Side-chain replacements in a minibinder against CapF

The target is the capsular polysaccharide assembling protein CapF C-terminal domain-containing protein from Bacteroidota.

Target sequence: MKITPLDSFSRDDRGYISEYTHERTGQHLIVFSKAGAVRGGHYHKGLSPSKDPEITILLSGTCTFTWRLAGELDSQSAQVVAPARVEVPPGVWHALYADTDTSFIEMNSLDEHVADTFYEE

Starting binder sequence: MSEEELEDYVDDASSRRGALLRFLRRAAELVRSGRAPPRLMKEIVIFVLRNQRRIKKEELAELLEALSDPERAEAVLERIAERIRRER

Predicted complex (target, then binder):
């Protein structure tokens, strides 16, 4: 699990401007979450190249990521403030709690996501 | 070997299960009392997510759905705590 804050070129009363590296072509998910929502609660196996690793760009807001290796008992948590890049390797169970309203891009199609999403029993 | 040394061999997973049980009961108590600070619900969710392996999938879903309603949240927290207590 790797969390990388993105530098802002401009930050003022209107907000900020930042860049992220375009690493994958095709369809990406756009996800909006209201404050208090939880996303994920799953892991990926890297069956899709876009899940090795999963790449998420947090565009706005603040969320709390919780993660652990699948099969392990204890998790870690960290707060992530937009703009940021998050990498989730295969085999890492993860969930996102929206501290505020949040928007993110996930660099995979919905089909890739569905085909490579697993839940623990 | 002392009794203290024997207790040092207690399974770490059992100790964390006890901590989860105590947290859930305390959280339910705070919710019931009406003294829950605004951030209590976030703290509950984050702690439960950190202990997700000890929470059934349907219990987590029910708790997340109940967060906007203190009576429902309390009931769900107590139900999870009771299950954990019984299952040892």
């Amino acid at each position: 699990m790797k969390i990388t804050p993105l530098d802002s070129f401009s930050r003022d009363d209107r907000g900020y401007i930042s860049e992220y590296t375009h690493e994958r072509t095709g369809q990406h998910l756009i996800v909006f979450s209201k404050a208090g929502a939880v996303r994920g609660g799953h892991y990926h196996k890297g069956l899709s190249p876009s899940k090795d690793p999963e790449i998420t760009i947090l565009l706005s807001g603040t969320c709390t990521f919780t993660w652990r290796l699948a099969g392990e008992l204890d998790s870690q948590s960290a707060q992530v403030v937009a703009p940021a890049r998050v990498e989730v390797p295969p085999g890492v169970w993860h969930a996102l709690y929206a501290d505020t309203d949040t928007s993110f891009i996930e660099m995979n199609s919905l089909d890739e996501h569905v085909a490579d999403t697993f839940y623990e029993e | 070997m002392s009794e203290e040394e024997l207790e040092d061999y207690v399974d770490d997973a059992s100790s964390r299960r006890g901590a989860l049980l105590r947290f859930l009961r305390r959280a339910a108590e705070l919710v019931r009392s009406g003294r829950a600070p605004p951030r209590l619900m976030k703290e509950i969710v984050i702690f439960v997510l950190r202990n997700q392996r000890r929470i059934k999938k349907e219990e987590l879903a029910e708790l997340l759905e109940a967060l906007s309603d203190p009576e429902r949240a309390e009931a769900v927290l107590e139900r999870i705590a009771e299950r954990i207590r019984r299952e040892r």

All structures here are modelled, and every effect on binding is a prediction drawn from them, not a measurement.

The first design carries Lys42His/Leu64Tyr and is predicted to weaken binding greatly relative to the starting binder, the initial baseline. Lys42, in the binder's second helix, lies against target Tyr97 and forms a salt bridge with target Asp99, while Leu64, in the third helix, touches target Val38. Histidine is shorter than lysine and mostly uncharged, so it may not sustain the bridge. The variant cannot be placed reliably on the target, however, and its contacts are unknown.

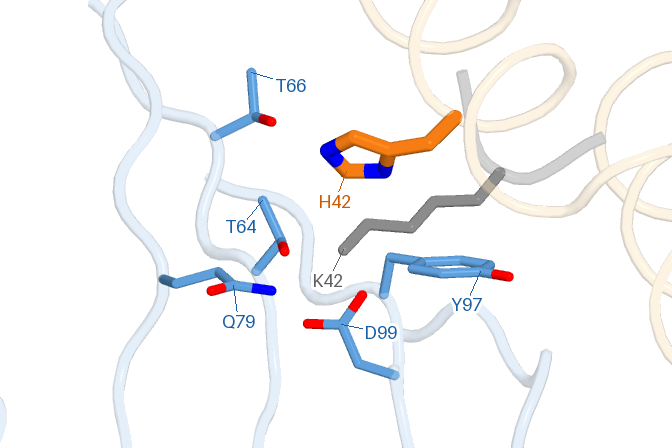
Lys42His near target Thr64, Tyr97 and Asp99, with the old side chain gray, the new one orange and target residues blue. Only one of the repeated predictions is pictured each time, with dashes for its possible hydrogen bonds; a bond that most other predictions lack is treated as absent in the text.

With Leu49Thr/Arg53Tyr, the modelled interface deteriorates sharply. Both positions are in the second helix. Leu49 rests on target Thr66 and Ala95, and Arg53 reaches a target loop, hydrogen bonding to the backbone of Gly71 and Glu72. No dependable pose emerges, but threonine offers less nonpolar surface than leucine, and tyrosine lacks arginine's spread of hydrogen bond donors.

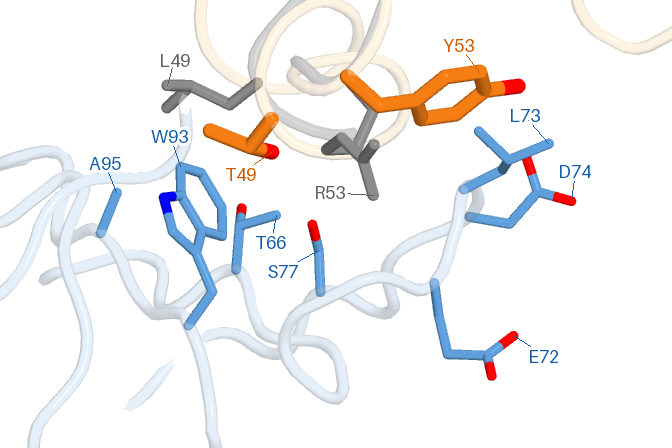
Leu49Thr/Arg53Tyr laid onto the earlier pose, near target Thr66, Glu72, Leu73 and Ala95.

Arg53Phe/Arg54Val/Leu64Met makes computed binding go down. In the baseline, Arg53 sits close to the like charge of target Arg68, and Arg54 forms a salt bridge with target Asp74. Removing the repulsion might seem helpful, but these replacements also give up the polar contacts of both arginines and alter the side chain facing target Val38. The pose is uncertain, leaving the cause open.

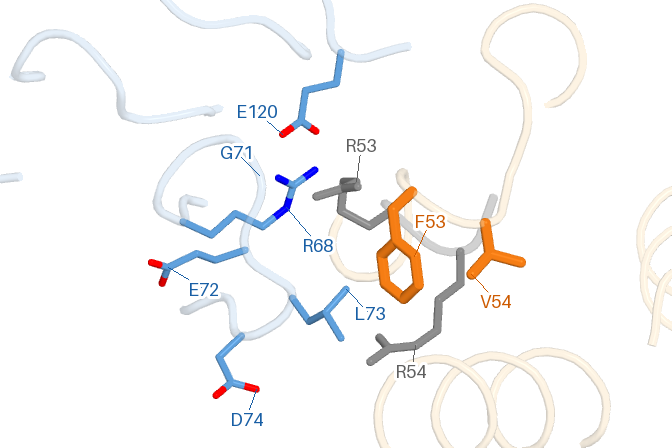
Arg53Phe/Arg54Val beside target Arg68, Leu73 and Asp74.

For Arg50Leu/Arg53Ile, the modelled interaction gets much weaker. Binder Arg50 lies against target Ser77 and hydrogen bonds to target Ser75 through its backbone. Leucine could in principle keep backbone bonds, yet no convincing complex forms. Short nonpolar side chains may be a poor match for this largely polar edge of the site.

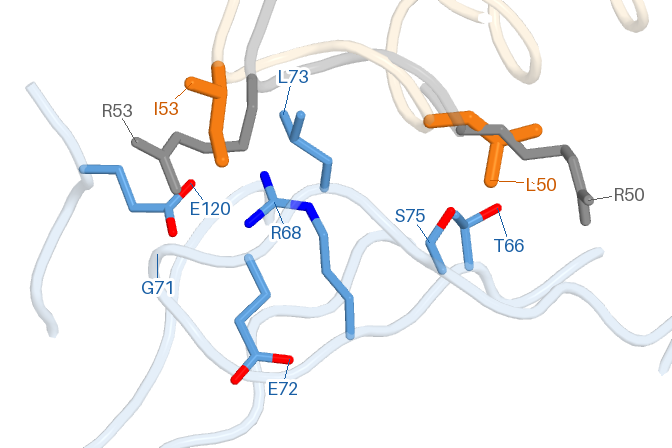
Arg50Leu/Arg53Ile with target Arg68, Glu72, Leu73 and Ser75.

Val45Leu/Leu49Phe is predicted to diminish binding severely. Val45 meets the ring of target Tyr97, one helical turn from where Leu49 meets target Thr66 and Ala95. Both replacements add bulk without changing the nonpolar character. Although the variant has no trustworthy pose, crowding against these target strands is a plausible explanation.

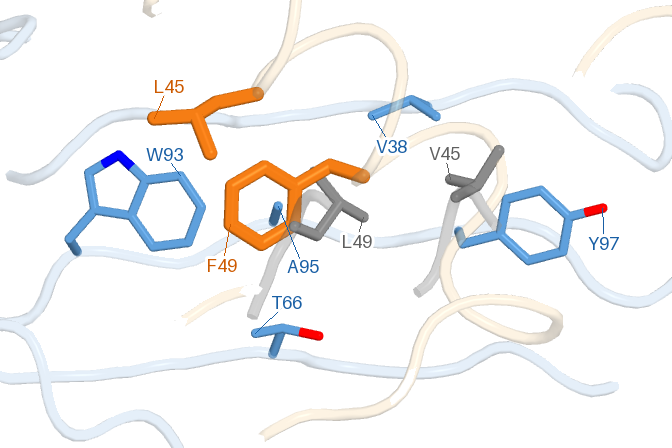
Val45Leu/Leu49Phe facing target Thr66, Trp93, Ala95 and Tyr97.

Computed binding drops steeply with Val45Leu/Arg50Ala. Leu49 is intact this time, but the binder still fails to settle on the target. The longer side chain at 45 may fit poorly against target Tyr97, or alanine may leave too little at 50 to reach target Ser77.

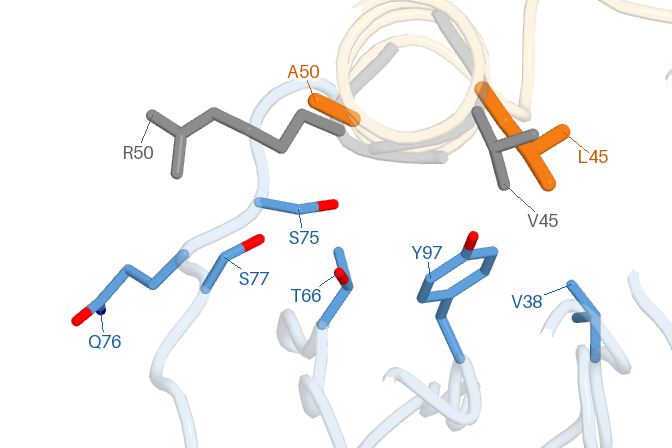
Val45Leu/Arg50Ala laid onto the earlier pose, near target Ser75, Ser77 and Tyr97.

The next design, Val45Leu/Leu64Lys, makes the modelled interface deteriorate greatly, with no reliable pose. Lysine puts a charge where Leu64 made a nonpolar contact with target Val38, which is likely to be costly. Val45Leu recurs in these weakened designs, but always with a partner, so its own effect is unresolved.

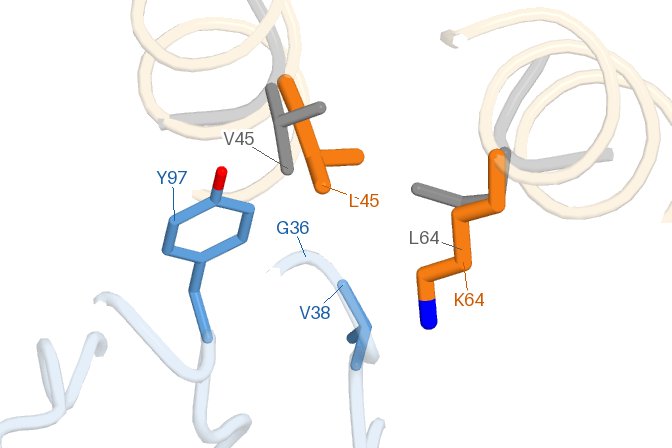
Val45Leu/Leu64Lys laid onto the earlier pose, beside target Val38 and Tyr97.

Lys42Trp/Arg50Asn/Arg54Trp is predicted to weaken binding drastically. Tryptophan cannot reproduce the salt bridges from Lys42 and Arg54 to target Asp99 and Asp74, and asparagine shortens the side chain beside target Ser75 and Ser77. With so much altered and the complex poorly defined, no single replacement can be blamed.

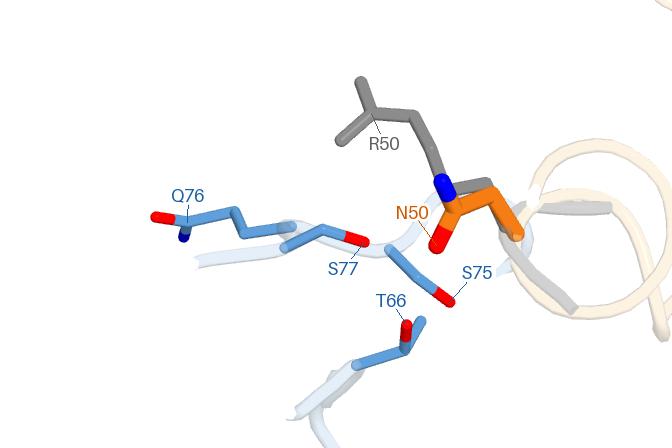
Arg50Asn laid onto the earlier pose, near target Thr66, Ser75 and Ser77.

With Lys57Asn/Ala61Gln, computed binding goes up greatly. Neither original residue, both in the third helix, makes a lasting target contact. Asn57 now lies against target Tyr119 and forms a backbone-to-backbone hydrogen bond with Glu121, the target's last residue. Gln61 grazes target Gly40, Gly41 and Tyr119, and binder Lys42 gains a hydrogen bond to target Thr64. The pair appears to extend the interface while sparing the second helix, though their shares cannot be separated. This design becomes the baseline.

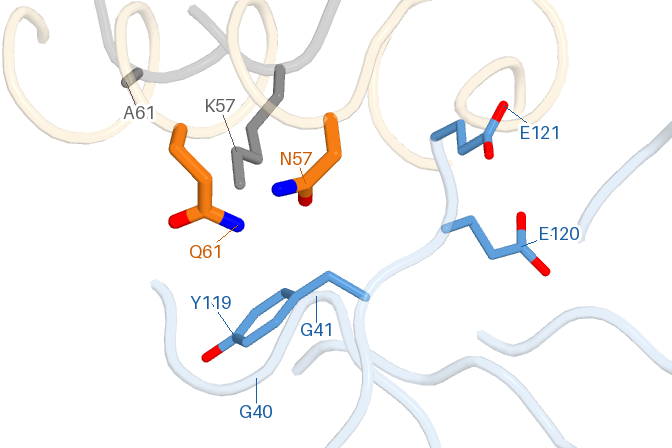
Lys57Asn/Ala61Gln with target Gly40, Gly41, Tyr119 and Glu121.

On that background, Leu49Ala/Arg54Phe makes the modelled interaction much weaker. Baseline Leu49 contacts target Thr66, Trp93 and Ala95, whereas alanine has only a backbone hydrogen bond with target Ser75. Phe54 gives up the bridge to target Asp74 and finds no stable partner. Binder Met41 now reaches target Tyr97, but Val45 and Ile46 lose that ring, and Lys42 loses its bond to target Thr64. These changes suggest that the helix shifts when the leucine no longer supports it.

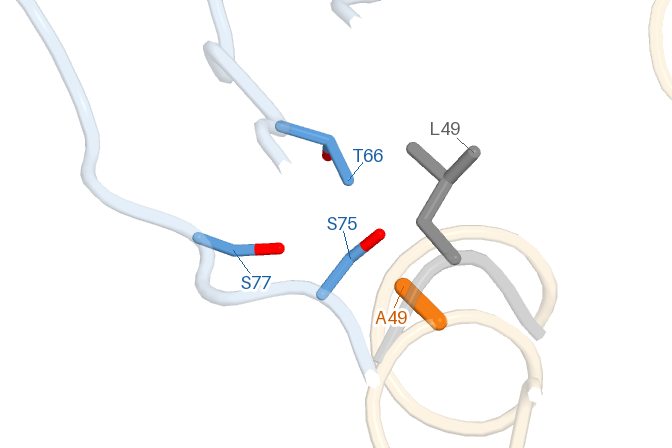
Leu49Ala near target Thr66, Ser75 and Ser77, with the old binder laid onto the new pose.

Met41Lys/Leu49Ala is predicted to diminish binding greatly. Met41, in the second helix, has no persistent target contact in the baseline, while alanine at 49 again strips away nonpolar surface facing target Thr66, Trp93 and Ala95. That makes Leu49Ala the likelier cause, although there is no dependable pose to confirm it.

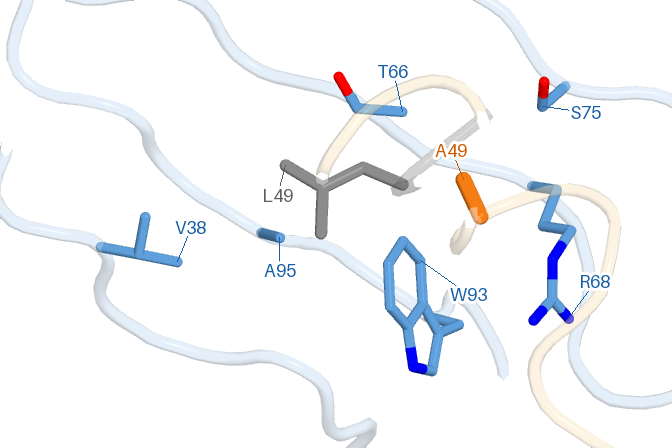
Leu49Ala opposite target Val38, Thr66, Trp93 and Ala95.

The modelled interface deteriorates badly with Leu49Ala/Arg50Lys/Arg54Leu, and the binder's placement is uncertain. Lysine preserves the charge at 50, and the baseline's bond from there to target Ser75 uses only backbone atoms. Even this conservative choice does not offset the accompanying replacements, which trim Leu49 and remove the partner of target Asp74 at 54.

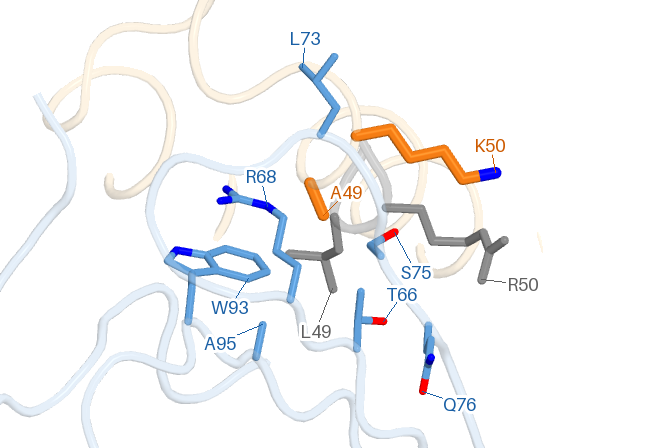
Leu49Ala/Arg50Lys near target Thr66, Ser75, Trp93 and Ala95.

For Lys42Arg/Arg50Gly/Asn57Asp, computed binding falls far below the baseline. Arginine keeps the charge of Lys42 but may not fit its place among target Thr64, Tyr97 and Asp99. Glycine tends to destabilize helices, and Asp57 brings a negative charge toward the target's acidic end, Glu120 and Glu121. Any of these could explain the lack of a well-defined complex.

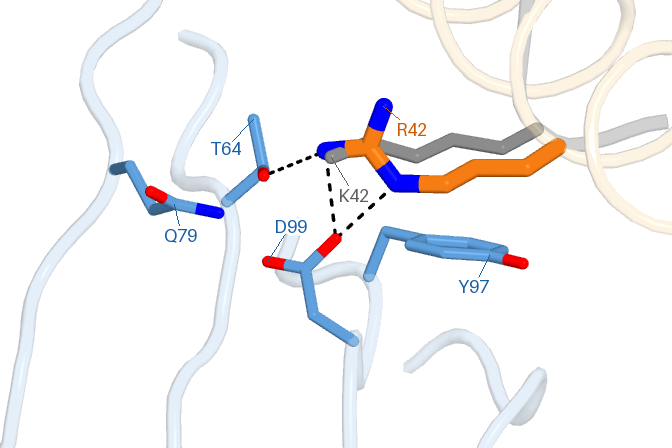
Lys42Arg among target Thr64, Gln79, Tyr97 and Asp99.

Ile46Val/Arg53Ser/Leu60Ile is predicted to weaken binding by a wide margin. In the baseline, Ile46 contacts target Thr64 and Tyr97, Arg53 lies along target Arg68 and Leu73, and Leu60, in the third helix, touches target Trp93. The replacements shorten or reshape each side chain, probably loosening the fit, and no credible pose results. Again, removing the like charge near Arg68 brings no net benefit.

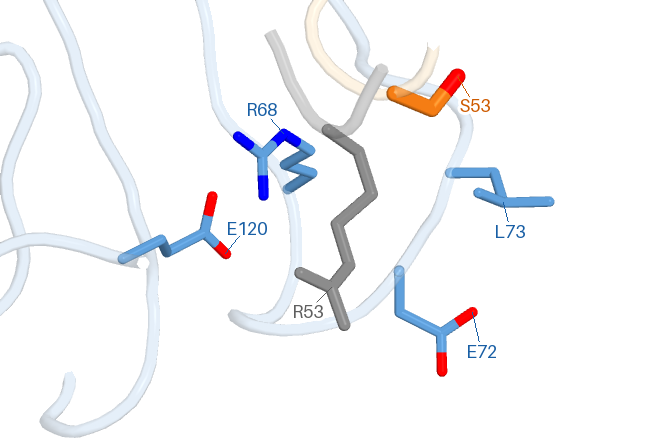
Arg53Ser beside target Arg68, Glu72 and Leu73.

With Lys42Leu/Ile46Phe/Arg53Ala, the modelled interaction gets far weaker. Leucine can neither hydrogen bond to target Thr64 nor pair with target Asp99. Phenylalanine may be too large for Ile46's place against target Thr64 and Tyr97, and alanine is unlikely to reach target Leu73. These remain inferences, because the variant's position is unresolved.

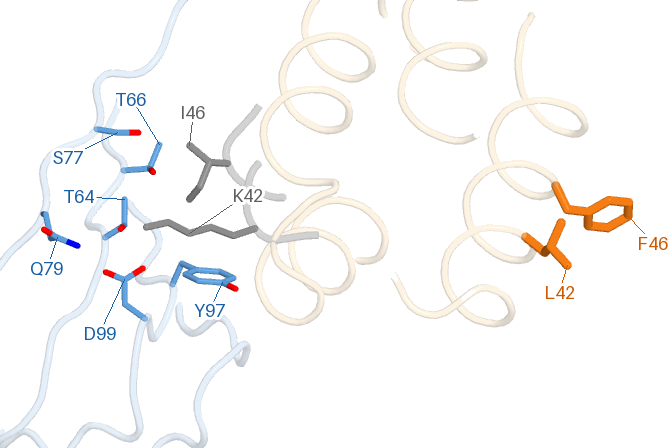
Lys42Leu/Ile46Phe laid onto the earlier pose, near target Thr64, Tyr97 and Asp99.

Leu49Ala/Arg50Ser/Arg54Leu sends computed binding sharply down. It differs from the earlier Leu49Ala/Arg50Lys/Arg54Leu only at 50, beside target Ser75, and likewise yields no reliable complex. A similar result with a long charged residue and a small neutral one points toward the shared replacements, particularly the loss of Leu49.

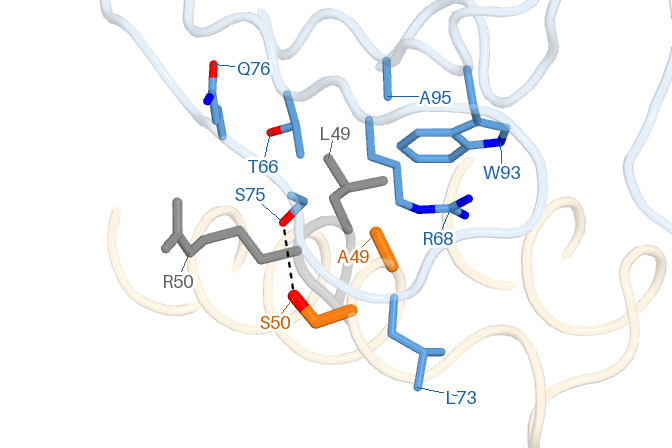
Leu49Ala/Arg50Ser with target Thr66, Ser75, Trp93 and Ala95.

Lys42Gln/Arg54Val/Asn57Met makes the modelled interface deteriorate severely. Glutamine could still hydrogen bond to target Thr64, but has no charge to offer target Asp99. Valine gives up the bridge to target Asp74, and methionine changes the residue resting on target Tyr119. The pose is too uncertain to show which loss matters most.

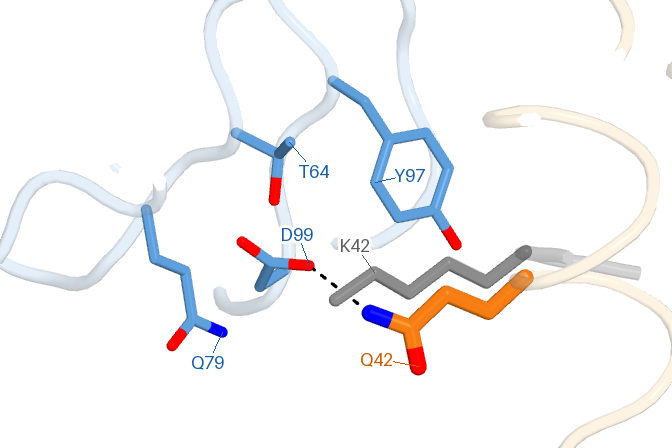
Lys42Gln near target Thr64, Tyr97 and Asp99.

Val10Ala/Met41Lys/Arg54Phe is predicted to boost binding greatly. Positions 10, in the first helix, and 41 have no regular target contact before or after. At 54, the bridge to target Asp74 gives way to a nonpolar contact with target Leu73. Tyr9 and Asp12 of the binder's first helix also close in on Leu73, and Tyr9 hydrogen bonds to the backbone of target Gly71. These gains seem to outweigh the loss of the backbone-to-backbone bond between Arg50 and target Ser75 and of Asn57's contact with target Tyr119.

The smaller Ala10 might let the first helix settle differently, but no replacement is isolated here. Met41Lys and Arg54Phe each appeared earlier beside Leu49Ala, which strengthens the case that losing the leucine harmed those designs. This design is now the baseline.

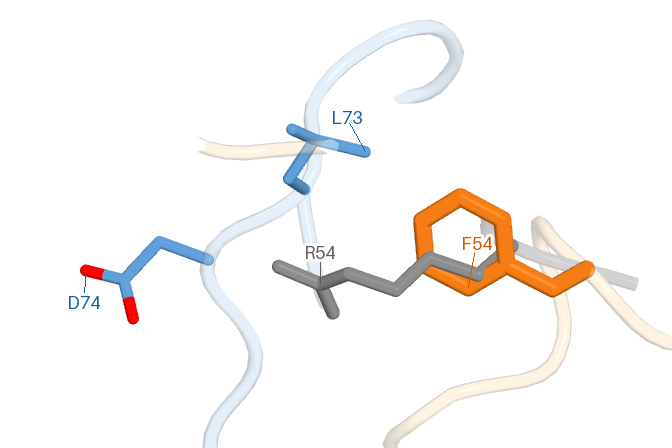
Arg54Phe beside target Leu73 and Asp74.

With Tyr9Phe/Ile46Val/Phe54Tyr, computed binding goes down steeply. Phe9 lacks the hydroxyl that could bond to the backbone of target Gly71, and it also leaves target Leu73. Val46 loses target Tyr97 and only brushes target Thr64, Thr66 and Ser77, while Tyr54 makes just a glancing contact with Leu73. Binder Asp12 loses Leu73 too, Gln52 loses a hydrogen bond to target Arg68, and Arg50 trades one with target Ser75 for one with Ser77. Small chemical changes together appear to loosen the hold on both the loop and the strands.

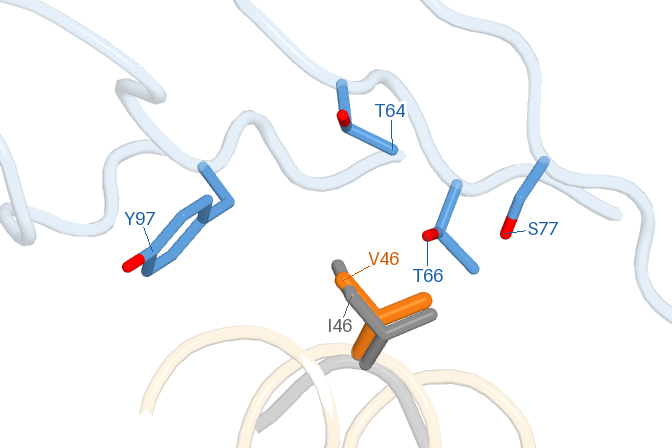
Ile46Val facing target Thr64, Thr66, Ser77 and Tyr97.

The best design overall is therefore the starting binder with Val10Ala/Met41Lys/Arg54Phe/Lys57Asn/Ala61Gln. It is predicted to bind much more strongly than the start, and its interface is modelled with confidence.

Final binder sequence: MSEEELEDYADDASSRRGALLRFLRRAAELVRSGRAPPRLKKEIVIFVLRNQRFIKNEELQELLEALSDPERAEAVLERIAERIRRER

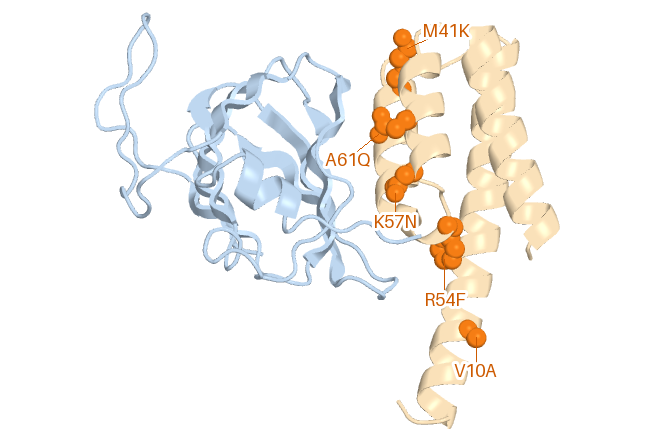
The final complex, with the target pale blue, the binder pale orange and side chains that differ from the start as orange spheres.

The predictions favor a binder whose second helix lies across the target's strands with closely fitted aliphatic side chains. Leu49 is the best supported, contacting target Val38, Thr66, Trp93 and Ala95. Val45 and Ile46 cover target Tyr97, and Leu64 adds to the contact with Val38 from the third helix. Around them, the models favor lysine at 42 for target Thr64 and Asp99, arginine at 50 for target Ser75, glutamine at 52 for target Arg68 and Trp93, and arginine at 53 despite its like-charged neighbor Arg68.

The target loop from Gly71 to Asp74 offers a second hold. Binder Tyr9, Asp12, Arg16, Arg53 and Phe54 gather around Leu73, with tyrosine supplying a hydrogen bond to Gly71 and Arg16 retaining a salt bridge to Asp74. Asn57 and Gln61 are favored as a pair, although neither is among the main contacts of the final model.

The predictions argue against shrinking or enlarging residues 46 and 49, enlarging 45, placing a charge at 64, replacing Lys42, Arg50 or Arg53, and interchanging tyrosine and phenylalanine at 9 and 54. Because every replacement was tried in combination, these cautions vary in strength, and the clearest is to keep the leucine at 49.